# A helical minibinder against an aspartate/glutamate racemase family protein

The surface this binder covers is a largely nonpolar patch where short helices and loops meet a strand, with polar side chains along one edge. It belongs to an aspartate/glutamate racemase family protein from Comamonadaceae, and the binder is a 68-residue helical miniprotein. All structures and outcomes here are computed, and none has been checked by experiment.

Target sequence: MLDTRFPRPPGDVGHPDAFGVPVRRHVVRGAWPGTIVQTAAGLRAAGVAPAFVRAVQALEAEGARAVTTSCGFLVLLQDELQAAARVPVVTSSLLQLPGLLAHQARVGVLTISAAALGPEHLLAAGVPAGRLADVVVQGVDPAGEFATAILGNRDTLDMDKASREVVDAALALRRREPSLQAVVLECTNLPPYRQAVEAATGLKTWALTDDERLLRPWC

Starting binder: MSDYDDFDRRLREFAEGVERLLKGSLSKDEYYILRWSIRQLRDEAEERGYDGAYQSAVALLEIIDKNR

In silico complex, binder last:
Amino acid sequence: MLDTRFPRPPGDVGHPDAFGVPVRRHVVRGAWPGTIVQTAAGLRAAGVAPAFVRAVQALEAEGARAVTTSCGFLVLLQDELQAAARVPVVTSSLLQLPGLLAHQARVGVLTISAAALGPEHLLAAGVPAGRLADVVVQGVDPAGEFATAILGNRDTLDMDKASREVVDAALALRRREPSLQAVVLECTNLPPYRQAVEAATGLKTWALTDDERLLRPWC
Amino acid sequence: MSDYDDFDRRLREFAEGVERLLKGSLSKDEYYILRWSIRQLRDEAEERGYDGAYQSAVALLEIIDKNR
Repeated sequence: MLDTRFPRPPGDVGHPDAFGVPVRRHVVRGAWPGTIVQTAAGLRAAGVAPAFVRAVQALEAEGARAVTTSCGFLVLLQDELQAAARVPVVTSSLLQLPGLLAHQARVGVLTISAAALGPEHLLAAGVPAGRLADVVVQGVDPAGEFATAILGNRDTLDMDKASREVVDAALALRRREPSLQAVVLECTNLPPYRQAVEAATGLKTWALTDDERLLRPWC
Repeated sequence: MSDYDDFDRRLREFAEGVERLLKGSLSKDEYYILRWSIRQLRDEAEERGYDGAYQSAVALLEIIDKNR
């Protein structure tokens, strides 16, 4: 759904084989990563919601049985986008947080931007306000290869550097909260690195590609 | 805008939230949101070595914990 130029390796949500089912993509022109990776106030000021509503409606009209996004920060639009469609709309891997919190005392979130990801995103994902303390948010290095390539919408990405940065962030998350058993990969560009994260931390990773609403058999 | 400017802006907003807490004008949900936000800033500031922002966040949390 985002208008992007950076590589999408196998495992990335934007890669053709990410879900193991046929995927139709609808690019929202002018919806760049820097426009969408924002605080709630910043996203509202960008005025992008109508374009995403139209994209959801177009995909449904084309026969989509479920709709998802290529940026986890679009969870802020979850209710509005779901209201625009009869099929399930799954905006973000963050939507898995309530289910994980039902069975775990603490859940981690690994994000492209800890500065931009706020309590409004977690609340929009369905985390009750009283459980916010149980969600531990860790960002990648904002000056690093992963963040600058993606947020700057570059056409190159050094995957070895990015992998080290993502693993370093996951290790920092683990040190902040040693009791964690799981981490949600908020950014749709993080799944290519999930094996490296799991190997380094012992955490179970949860990605958008794991959401059963996207993979469930249709009636 | 620099990281210092971003931390300073967020800290001013949180200080306003703490003033509302002290006046008894925060809802329970607003309290949870404020506390989570200050803790997140504290941890970010510590990780990045911004000692002034870290100490400010700790001071705000001490006020919050005293006034639960």

The binder's second helix lies across the patch. Its W36 nestles among target G118, P119, L122, L132 and V137 and hydrogen bonds to the backbone of L132 and V135, while its I33 rests against target P119 and L123. Further along, binder Q40 hydrogen bonds to the backbone of target V137, and binder E44 touches target A114. Each round makes one change to the best design so far and is judged against that design.

## The first helix and the flanks of W36

Round 1 makes D6->Y in the binder's first helix, where the aspartate only grazes target A115. The design ranks better, and Y6 is carried forward. The tyrosine lies against A115, binder Q40 settles onto target V137, and binder E44 loses touch with target A114. An aromatic ring probably suits the alanine's methyl group better than a carboxylate, which prefers water.

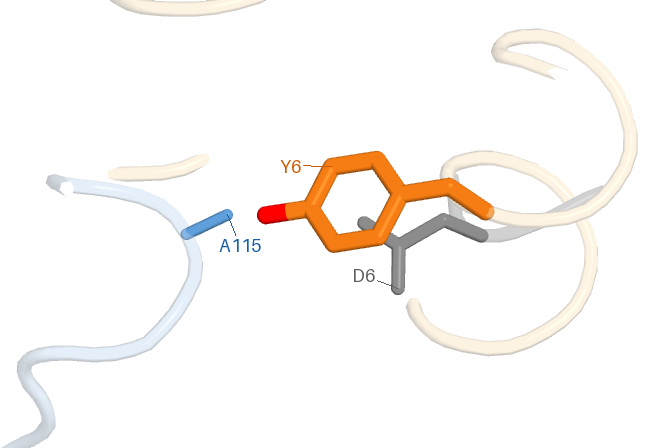
D6->Y beside target A115, with the old side chain in gray, the new one in orange and the target's residues in blue. The close-ups each come from a single predicted structure, whose polar contacts are dashed; the discussion ignores those that don't recur across predictions.

In round 2, Y32->H replaces a second-helix tyrosine that leans on target A129 and G130. Computed binding holds level, so tyrosine stays. Histidine covers the same residues, which suggests that a smaller ring is enough for this shallow spot.

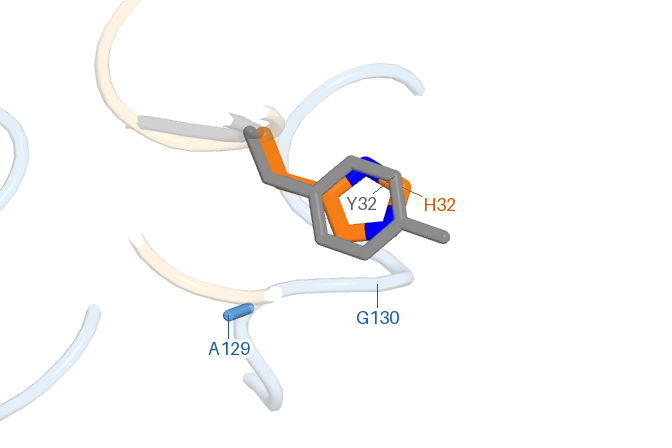
Y32->H with target A129 and G130.

Next to binder W36, S37 lightly brushes target P119, and round 3 tries S37->W. This is predicted to destabilize the complex severely, and serine is kept. The binder can no longer be placed with confidence, so there are no new contacts to read. The likely trouble is too little room for an indole so close to P119.

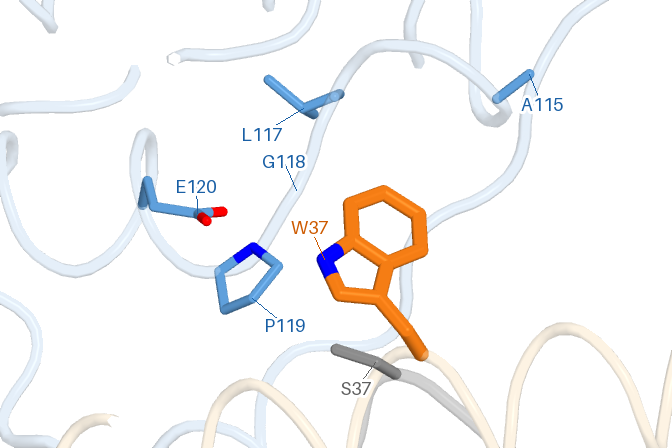
S37->W with target A115, L117, G118, P119 and E120.

## The two ends of the contact helix

Round 4, E47->D, shortens a binder glutamate that hydrogen bonds to target Q138. The ranking is essentially unchanged, and the change is set aside. Aspartate keeps that hydrogen bond and adds a salt bridge to target R176. That arginine is already paired with binder D43, which may be why the extra partner brings no benefit.

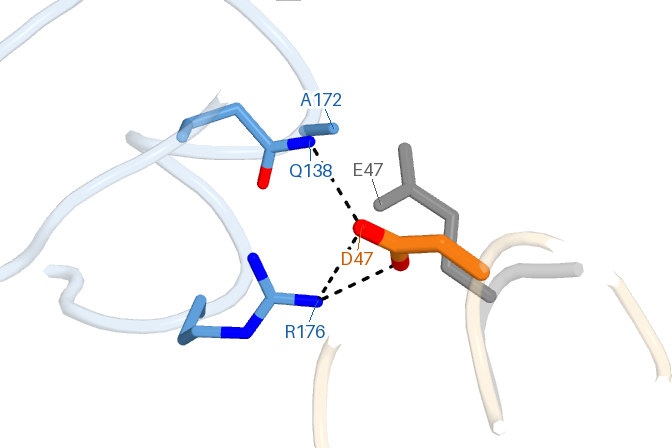
E47->D with target Q138, A172 and R176.

At the opposite end of the helix, binder D29 rests against target A129. With D29->V in round 5, computed binding drops sharply, so aspartate remains. Valine still touches A129, and the contacts do not explain the loss. Aspartate often sits well near the start of a helix, whereas beta-branched valine is a poor helix former, so the cost may lie in the binder's own structure.

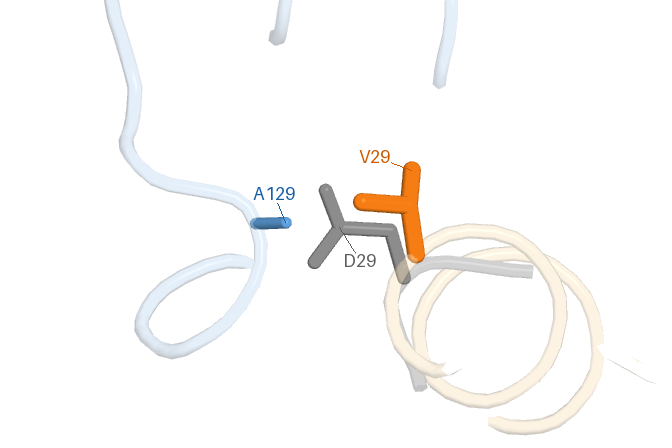
D29->V beside target A129.

## The polar edge at R176 and Q138

Binder D43 lies against target R176 and forms a salt bridge with it. Round 6 removes its charge with D43->N. The change is predicted to stabilize the complex and joins Y6 in the best design so far. Asparagine stays against R176 and hydrogen bonds to it, while binder E46 and E47 now form salt bridges with the arginine.

This happens even though binder R42 comes near the similarly charged R176, Y6 eases off target A115, and Q40 loses its side-on contact with target V137. Perhaps a carboxylate at 43 is costly to shield from water or repels the neighboring acids.

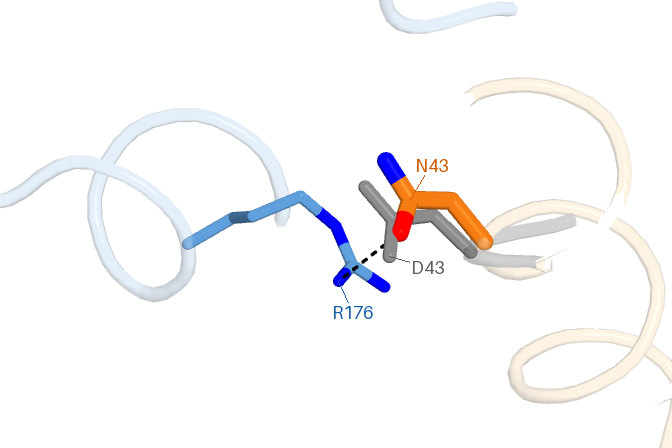
D43->N beside target R176.

Round 7 lengthens the binder amide that hydrogen bonds to R176, with N43->Q. It ranks no better and no worse, leaving asparagine in place. Glutamine keeps the contact and the hydrogen bond, but the E46 and E47 salt bridges disappear, along with the close approach of R42. Either these effects cancel or the bridges are worth little.

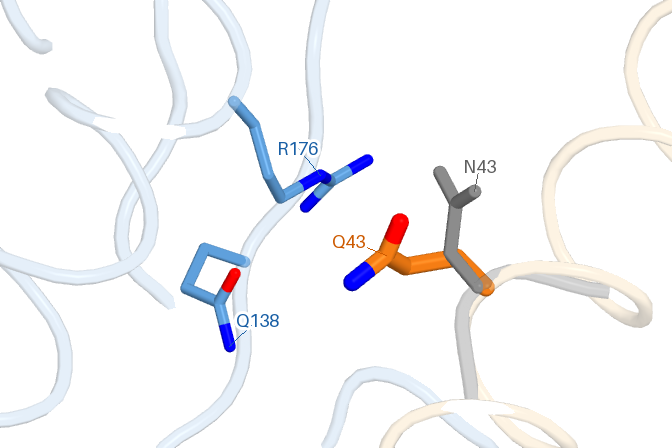
N43->Q with target Q138 and R176.

Binder E47 now reaches both Q138 and R176 of the target, and round 8 makes E47->Q. Computed binding hardly moves, and glutamate stays. Glutamine retains the hydrogen bond to Q138 but cannot form the salt bridge, so glutamate's charge seems to contribute little here.

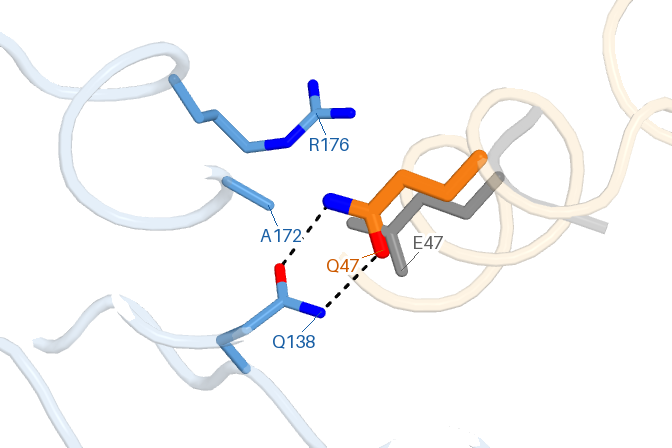
E47->Q with target Q138, A172 and R176.

## The binder's N-terminal region

In the best design so far, binder Y6 only skims target A115. Round 9 enlarges it with Y6->W. The two designs rank alike, and tyrosine is retained. Tryptophan makes fuller contact with A115, but an alanine offers little surface, so a larger ring probably has little more to bury.

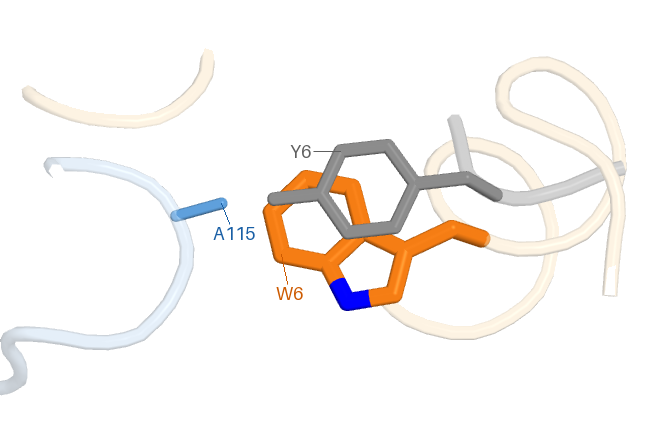
Y6->W beside target A115.

Round 10, M1->Q, alters the binder's first residue, which has no lasting contact with the target. Computed binding is unaffected, and methionine stays. Glutamine is just as detached, as one expects of a loose terminus. Binder Y6 returns to target A115, a contact that evidently can shift without changing the ranking.

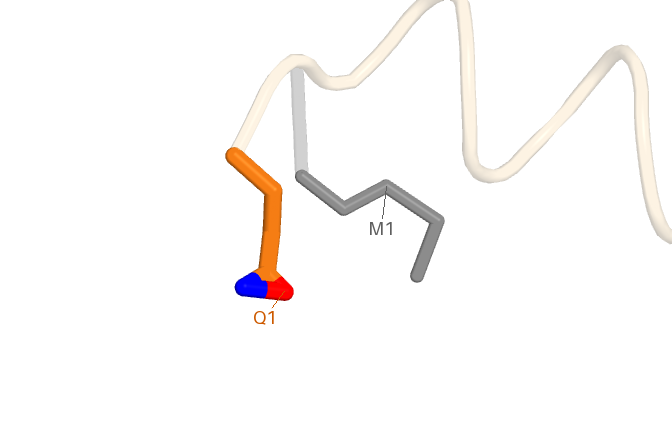
M1->Q, with no target residue close enough to be drawn.

## Side chains facing R176 and P119

Round 11 makes E47->L, replacing the binder's hydrogen bond partner for target Q138 and a salt bridge partner for R176. The complex is predicted to be about as stable as before, and the change is dropped. Leucine only brushes target Q138 and A172, while binder N43 gains a backbone hydrogen bond with R176. That may compensate, or glutamate's polar contacts may simply be weak.

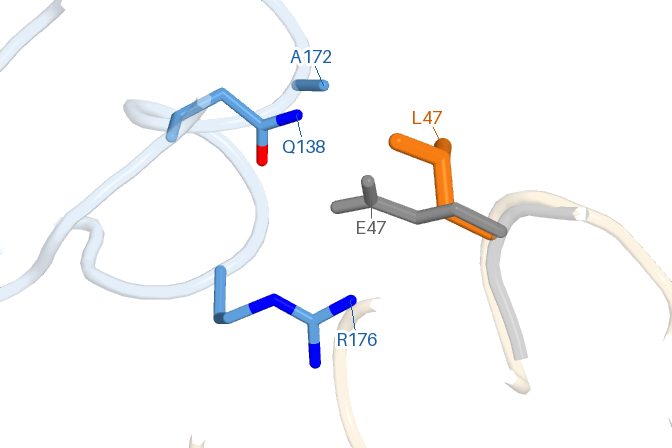
E47->L with target Q138, A172 and R176.

In round 12, N43->V swaps out the binder amide that lies against target R176 and hydrogen bonds to it. The ranking stays where it is, as does the asparagine. Valine touches the arginine without a hydrogen bond, and binder E44 picks up target A115. The E46 and E47 salt bridges are lost, and R42 moves away from R176. Since N, Q and V perform alike, shedding aspartate's charge probably matters more than any particular hydrogen bond.

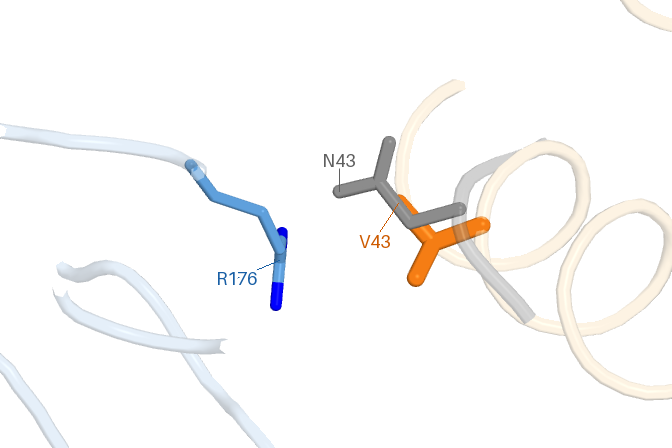
N43->V beside target R176.

Round 13 returns to binder S37, at the fringe of target P119, with S37->G. Computed binding goes down, so serine stays. Glycine makes no persistent contact with the target, although binder Y6 meets target A115 again. Losing the light touch on P119 may matter, and glycine could also loosen the helix right beside W36. Taken with the tryptophan result, this suggests a need for a small side chain.

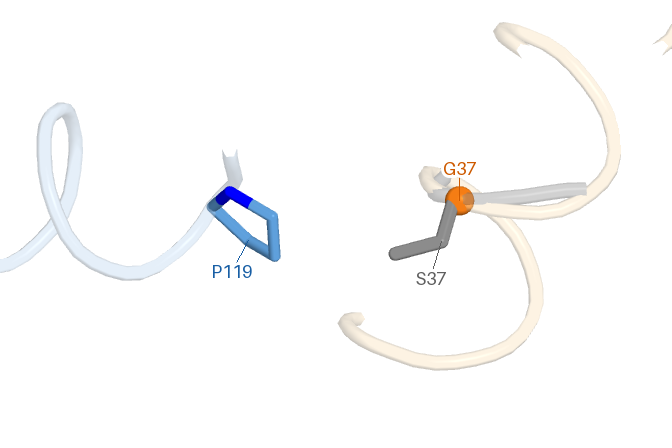
S37->G beside target P119.

Round 14 makes E47->D with N43 now present, and with the glutamate engaging both target Q138 and R176. The design ranks better, and D47 is carried forward. Aspartate keeps the hydrogen bond and the salt bridge. Binder Y6, Q40 and R48 gain contact with target A115, V137 and P142, respectively, and binder R42 withdraws from R176.

The shorter side chain may let the helix sit more snugly. The same change is neutral in round 4, where the only sequence difference is D43, so its benefit appears to depend on removing that neighboring charge.

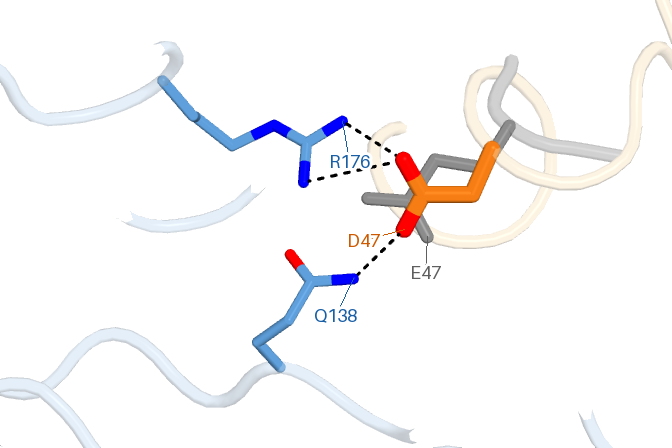
E47->D with target Q138 and R176.

Round 15 puts a ring in place of the binder asparagine hydrogen bonded to target R176, with N43->H. It is predicted to destabilize the complex, and N43 is kept. Histidine touches R176 and hydrogen bonds to both it and target Q138, while binder Q40 also bonds to R176. However, Q40 loses its side-on contact with target V137, and the E46 and D47 salt bridges break. The rigid ring may crowd this corner, and the added hydrogen bonds apparently do not make up for the rearrangement.

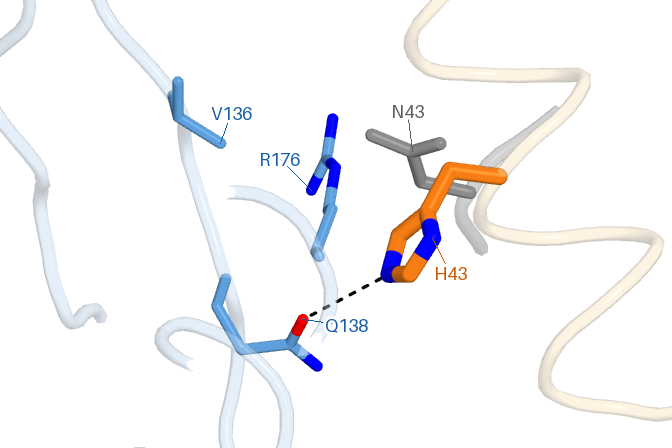
N43->H with target V136, Q138 and R176.

## The shelf at A129 and G130

Round 16 tries Y32->H with N43 and D47 in place, again replacing the binder ring that covers target A129 and G130. Computed binding shows no real change, and tyrosine stays. Histidine makes the same contacts, so this site seems to accept either ring regardless of those changes at the polar edge.

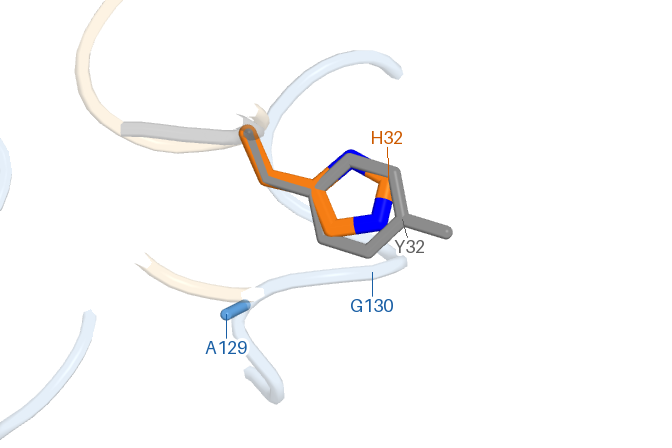
Y32->H with target A129 and G130.

## What the target wants from a binder

The best design overall carries D6->Y + D43->N + E47->D. It ranks far better than the start, and its interface is predicted with confidence.

Final binder: MSDYDYFDRRLREFAEGVERLLKGSLSKDEYYILRWSIRQLRNEAEDRGYDGAYQSAVALLEIIDKNR

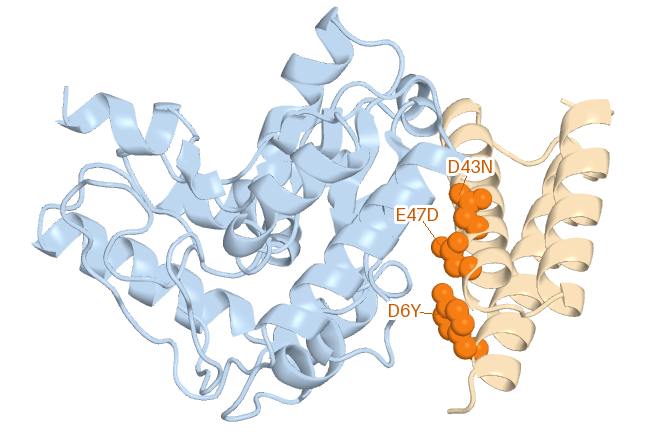
The whole final complex, with the target in pale blue, the binder in pale orange and the side chains that differ from the start as orange spheres.

The modelled interface centers on binder W36, with I33 adding nonpolar contact and Q40 holding the backbone of target V137. None of these is varied, so their importance is inferred from structure alone. Around them, the predictions favor an aromatic side chain at binder position 6, facing target A115, and accept tyrosine or histidine at 32, over target A129 and G130.

At the polar edge, they favor an uncharged residue of modest size at binder position 43, against target R176. Asparagine there combines best with aspartate at 47, which reaches both Q138 and R176. They also favor keeping S37 and D29, however slight their contacts look. The choices to avoid are tryptophan or glycine at 37, valine at 29, and histidine or aspartate at 43.